# Mutations in a minibinder designed against FliW

The target was the bacterial flagellar assembly factor FliW.

Target sequence: MITFPTTRFGSLQVREEQIIHFPNGLFGFPDLKRYILLDHKDTEIKWLQAVDDADVAFIVINPFLINPSYQFDIPDAGKELIGLEDINDLAVLVIVRVENNTLLANFHGPIILNSATRLGAQLVVESPSVYAYNIETSSLQK

Starting binder sequence: MKIVQENDLYIILEFKKKDGIIYHFVIPKKLKLILLVVTKKGQIIDNKKIKDPEKAKKLLKKIE

All structures and outcomes described here were predicted computationally, and none was measured.

## K49A

Binder residue K49, on strand 5, lay against target H108 and formed a hydrogen bond with it. Under K49A, the interface was predicted to become much stronger. Alanine kept the packing without the hydrogen bond, which suggests that the long, charged lysine cost more than its bond returned. This mutant became the baseline.

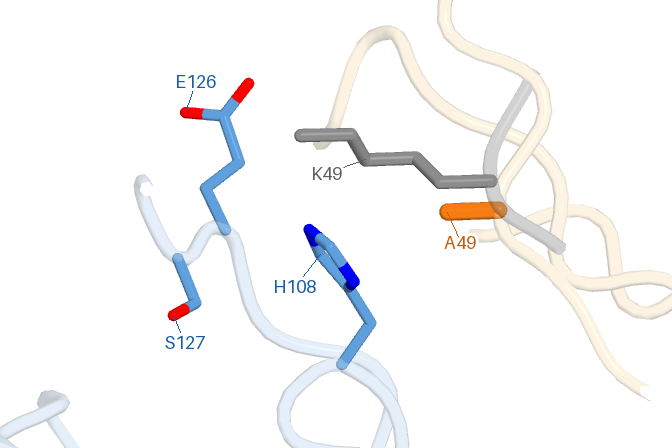
K49A near target H108, E126 and S127, with the old side chain in gray, the new one in orange and target residues in blue. In every panel, a dashed line is a polar contact in that particular model; only those that persist from model to model count as bonds in the text.

## I12E

On binder strand 2, I12 rested against target F27. According to the prediction, the I12E mutant bound better than the baseline. Glutamate exchanged that contact for a hydrogen bond to the backbone of target G28, and binder V4, N7 and L9 gained contacts. Glycine leaves its backbone accessible, which probably suited a polar partner. The baseline became K49A+I12E.

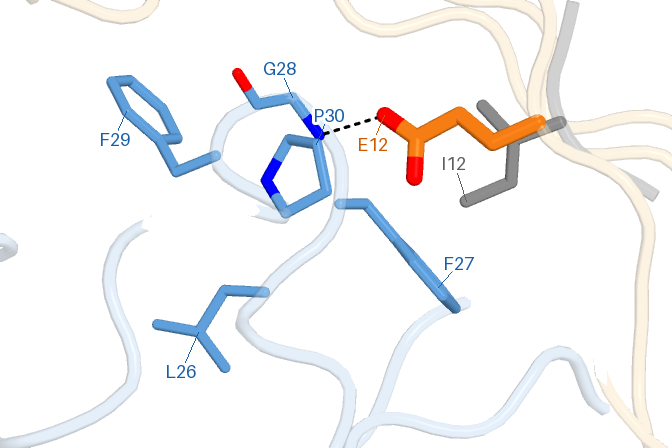
I12E beside the target loop from L26 to P30.

## N47D

N47, on binder strand 5, touched target N106. N47D was expected to leave affinity essentially intact. Aspartate kept the contact and added a salt bridge to target R97, whose benefit may have been offset by the cost of desolvating the charges. The baseline was unchanged.

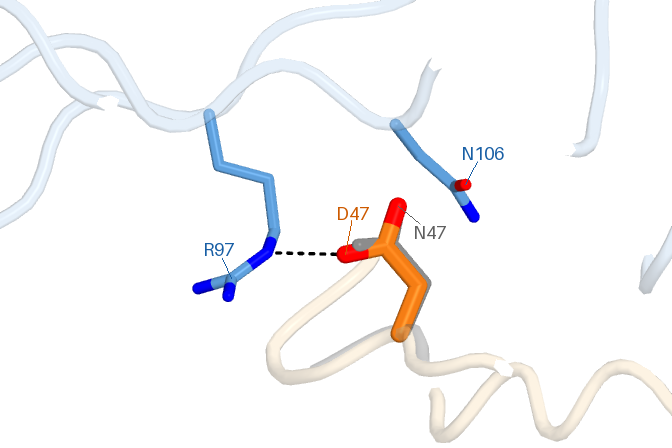
N47D with target R97 and N106.

## P28Y

P28, on binder strand 3, sat against target V124. With P28Y, the modelled interface became much weaker. Tyrosine still reached V124, but binder L31 no longer did, so the large ring may have displaced the neighboring loop.

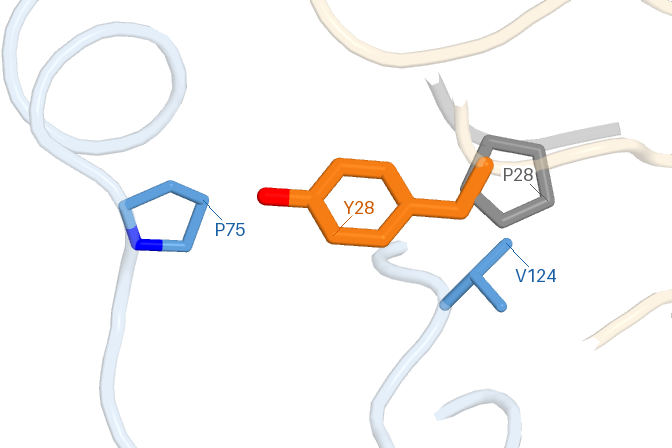
P28Y with target P75 and V124.

## A49L

In the baseline, binder A49 contacted target H108 and Y131. The A49L mutant was predicted to bind about as well as the baseline and was not retained. Leucine kept H108 but lost Y131, while contacts elsewhere were both gained and lost. Extra hydrophobic bulk apparently offered no net advantage.

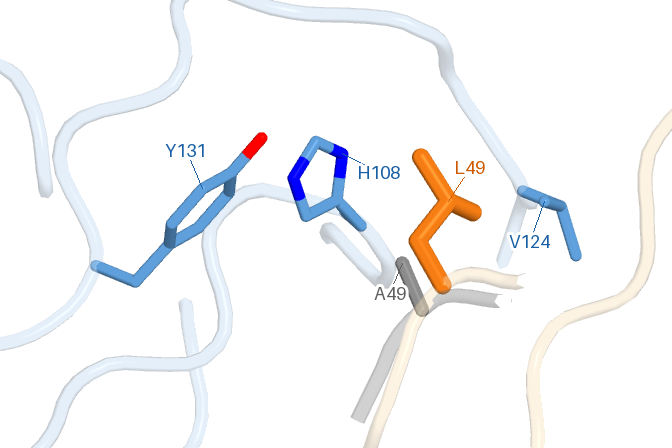
A49L among target H108, V124 and Y131.

## V37F

V37, on binder strand 4, only grazed target F27. V37F was expected to lower affinity. Phenylalanine made fuller contact with F27, while binder N47 left target N106 for a hydrogen bond to R97. Fitting the ring may have disturbed the adjacent strand, although the contacts do not clearly explain the loss.

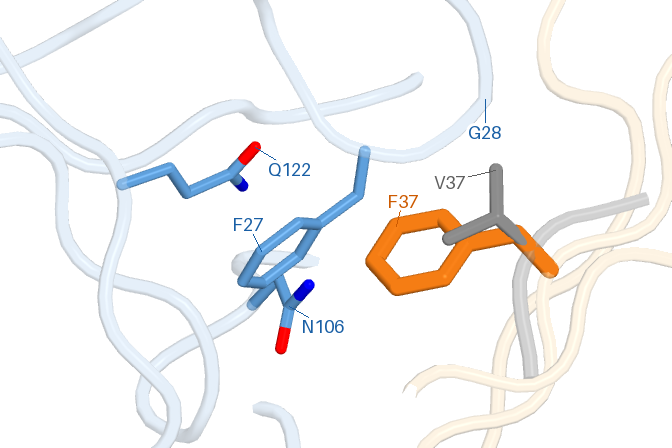
V37F with target F27, G28, N106 and Q122.

## Y10W

Y10, on binder strand 2, lay against target F27. Under Y10W, the computed interface became neither stronger nor weaker, and the baseline stood. Tryptophan kept F27 and also reached target N24 and L81, but binder N7, L9 and N47 lost contacts as others gained them. Either aromatic ring seemed adequate for covering F27.

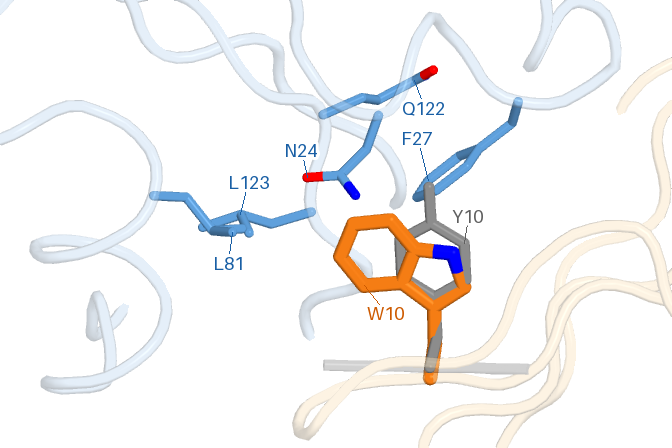
Y10W with target N24, F27, L81, Q122 and L123.

## I44W

I44, on binder strand 5, nestled among target F29, F58, I95 and R97. According to the prediction, the I44W mutant bound far worse than the baseline. Tryptophan kept F58 and I95 but traded F29 and R97 for F27 and N106, with a hydrogen bond to the F27 backbone. This largely hydrophobic site probably fitted isoleucine better than a broad indole ring.

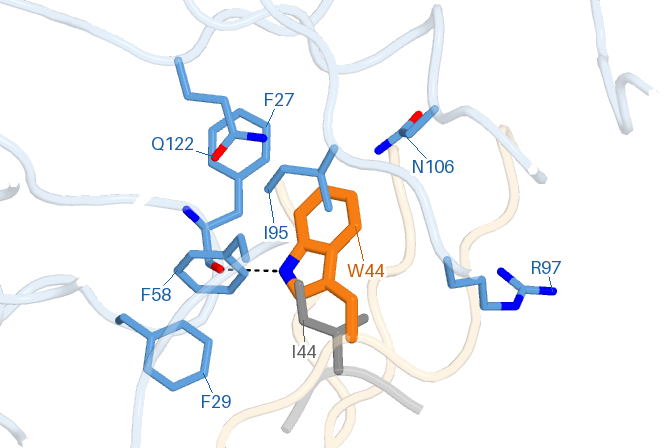
I44W among target F27, F29, F58, I95, R97 and N106.

## V37D

This mutant placed aspartate at binder V37, which had made only marginal contact with target F27. V37D was expected to lower affinity sharply. Aspartate remained at the fringe of F27, and binder I44 lost contact with target R97. An unpaired charge beside an aromatic surface was a likely cause, and valine's preference for strands may also have mattered.

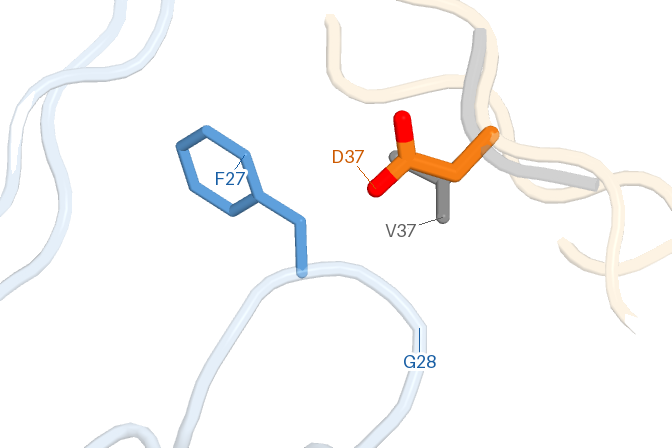
V37D near target F27 and G28.

## P28T+I45G

Binder P28 touched target V124, while I45, on strand 5, made a backbone hydrogen bond to target R97. Under P28T+I45G, the predicted interface became much weaker. The binder could not be placed reliably, so its new contacts were unknown. Glycine may have loosened the strand, or threonine may have altered the chain near V124, but the effects could not be separated.

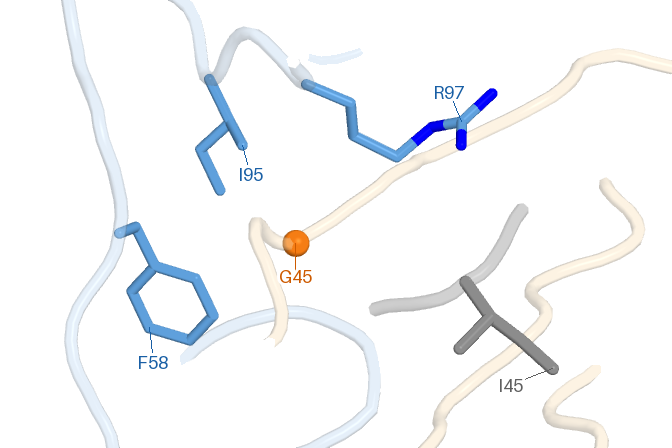
I45G near target F58, I95 and R97, with the mutant superimposed on the earlier design's pose.

## A49G

The methyl group of binder A49, a residue touching target H108 and Y131, was removed. The A49G mutant was predicted to bind much like the baseline and was not adopted. Glycine only brushed H108. Since glycine, alanine and leucine performed alike, the earlier gain probably came from removing lysine.

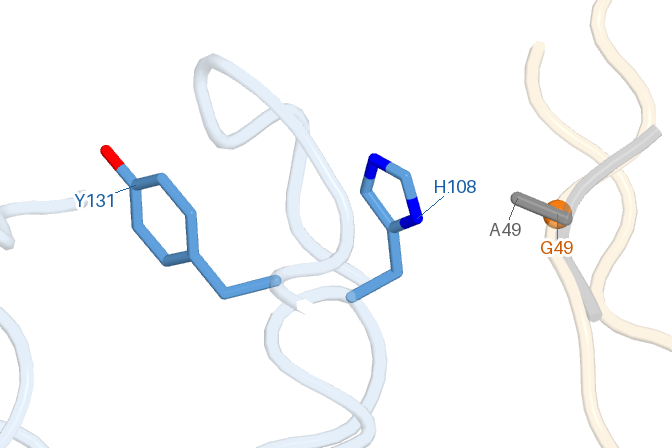
A49G with target H108 and Y131.

## D46P

D46, on binder strand 5, formed a salt bridge with target R97. D46P was expected to reduce affinity greatly. Proline scarcely reached R97, and binder I44 also lost contact with it. Proline lacks both the charge and a backbone amide hydrogen, so it may have distorted the strand as well as removing the salt bridge.

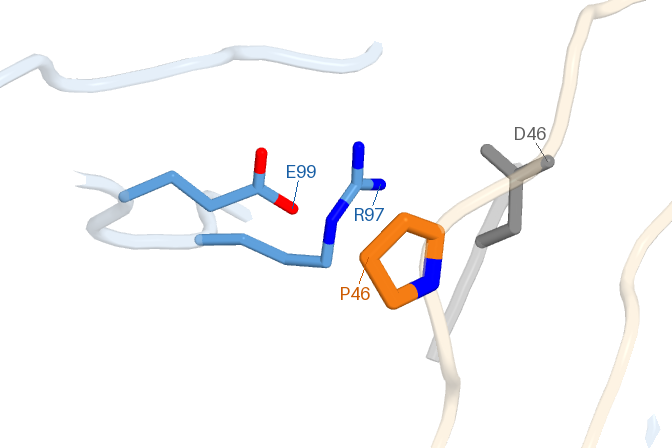
D46P with target R97 and E99.

## N47T

Binder N47, which leaned on target N106, was replaced by threonine. Under N47T, the modelled interface was about as strong as before, and asparagine was kept. Threonine made only glancing contact with target R97 and N106, suggesting that close packing on N106 contributed little.

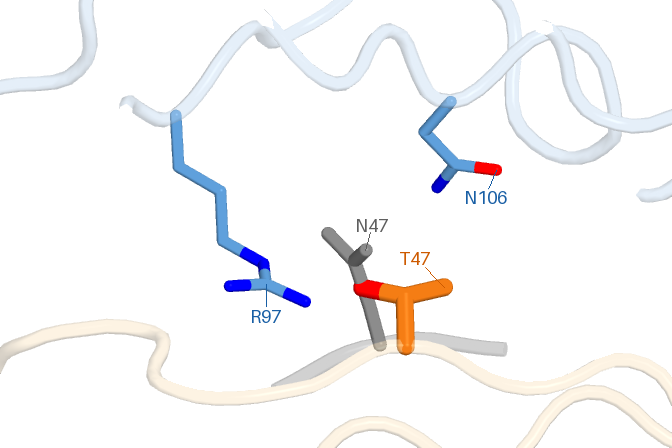
N47T beside target R97 and N106.

## N7Q

N7, on binder strand 1, contacted target N24. According to the prediction, the N7Q mutant bound much worse than the baseline. Glutamine retained only a marginal contact with N24. Its extra methylene may have misplaced the amide, although so small a change in contacts hardly explains the size of the loss.

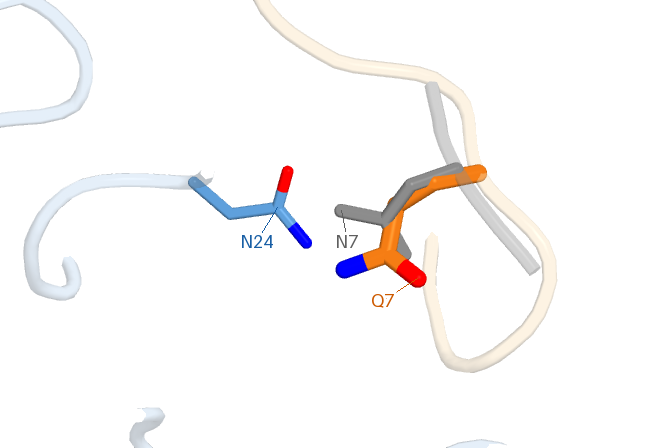
N7Q beside target N24.

## L9A+L31Y

Both leucines lay in binder loops, L9 against target P75, A77 and G78, and L31 against target V124, V125 and E126. L9A+L31Y was expected to lower affinity. Alanine made no persistent contact, tyrosine lost V125, and binder N7 separated from target N24. Reduced packing at either loop could have been responsible.

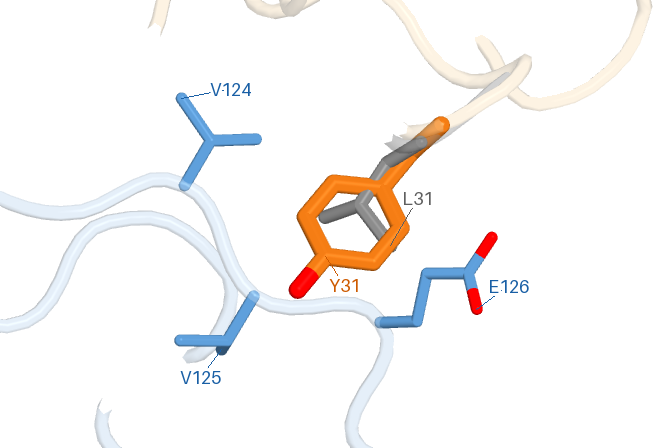
L31Y with target V124, V125 and E126.

## P28I

Isoleucine was substituted for binder P28, which abutted target V124. Under P28I, the computed interface became far weaker. Isoleucine still touched V124, but the pose shifted: binder L31 lost target V124 and V125, and binder L33 lost target H108. Together with P28Y, this suggested that proline's compact ring and restricted backbone positioned the following loop.

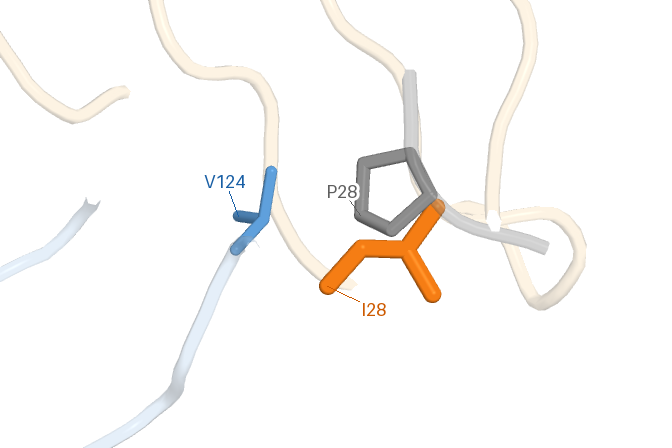
P28I beside target V124.

## F15I+N47D

F15, on binder strand 2, had no stable contact with the target, whereas binder N47 touched target N106. The F15I+N47D mutant was predicted to bind better than the baseline. I15 likewise made no lasting contact, and D47 again paired with target R97 while keeping N106. Because N47D alone had been neutral, the gain appeared to require F15I, either by itself or together with D47. Altered packing within the binder is a possible reason that the interface contacts cannot confirm. Both mutations joined the baseline.

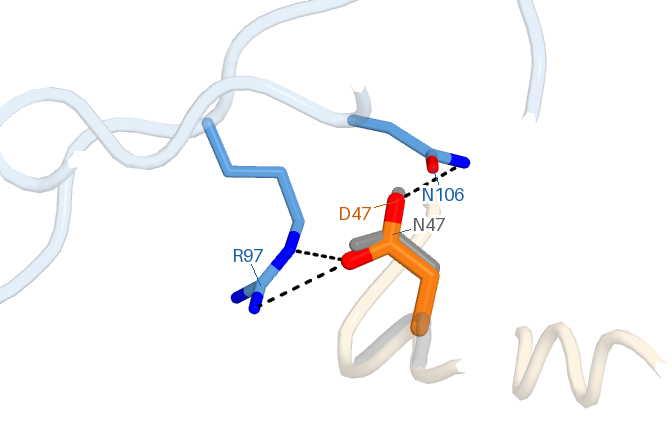
N47D in the double mutant, with target R97 and N106.

## N7Q+V26A

Binder N7 touched target N24, and V26, on binder strand 3, spanned target F27 and V124. N7Q+V26A was expected to lower affinity severely. No dependable pose emerged from which to read contacts. Alanine may have left a hydrophobic gap, but N7Q alone had already been very damaging on the previous baseline, so the role of V26A remained unresolved.

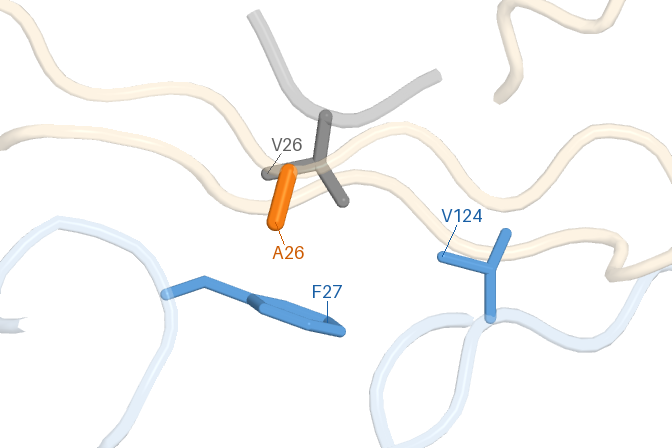
V26A near target F27 and V124, with the mutant superimposed on the earlier design's pose.

## K49A+I12E+F15I+N47D

The best design carried K49A+I12E+F15I+N47D. It was predicted to bind far better than the starting design, and its interface was modelled with confidence.

Final binder sequence: MKIVQENDLYIELEIKKKDGIIYHFVIPKKLKLILLVVTKKGQIIDDKAIKDPEKAKKLLKKIE

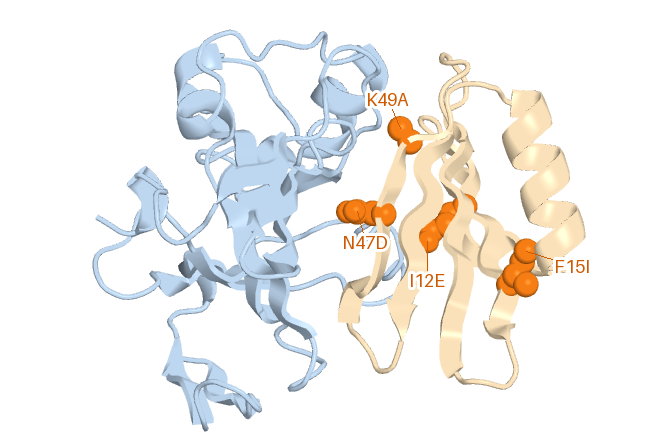
The final complex, with the target in pale blue, the binder in pale orange and the side chains that differ from the start as orange spheres.

Overall, the predictions favored a binder that covered the hydrophobic surface of FliW with closely fitting side chains. Binder Y10, V26 and L35 covered target F27, while binder V26, P28, L31, L33 and L35 surrounded target V124. Binder I44 occupied the site formed by target F29, F58 and I95. Position 10 accepted tyrosine or tryptophan, but among the residues tried, position 28 needed proline, position 37 valine and position 44 isoleucine.

Around this core, the favored binder residues were asparagine at position 7 beside target N24, glutamate at 12 for the backbone of target G28, and aspartate at 46 for target R97, which also bonded to the backbone of binder I45. Glycine, alanine or leucine suited position 49 near target H108. Aspartate at 47 accompanied a gain only when paired with isoleucine at 15.

The predictions argued against lysine at binder position 49, larger side chains at 7, 28, 37 and 44, aspartate at 37 and proline at 46. Truncating L9, V26 or I45, or enlarging L31, also warranted caution, although each was tested only in a double mutant.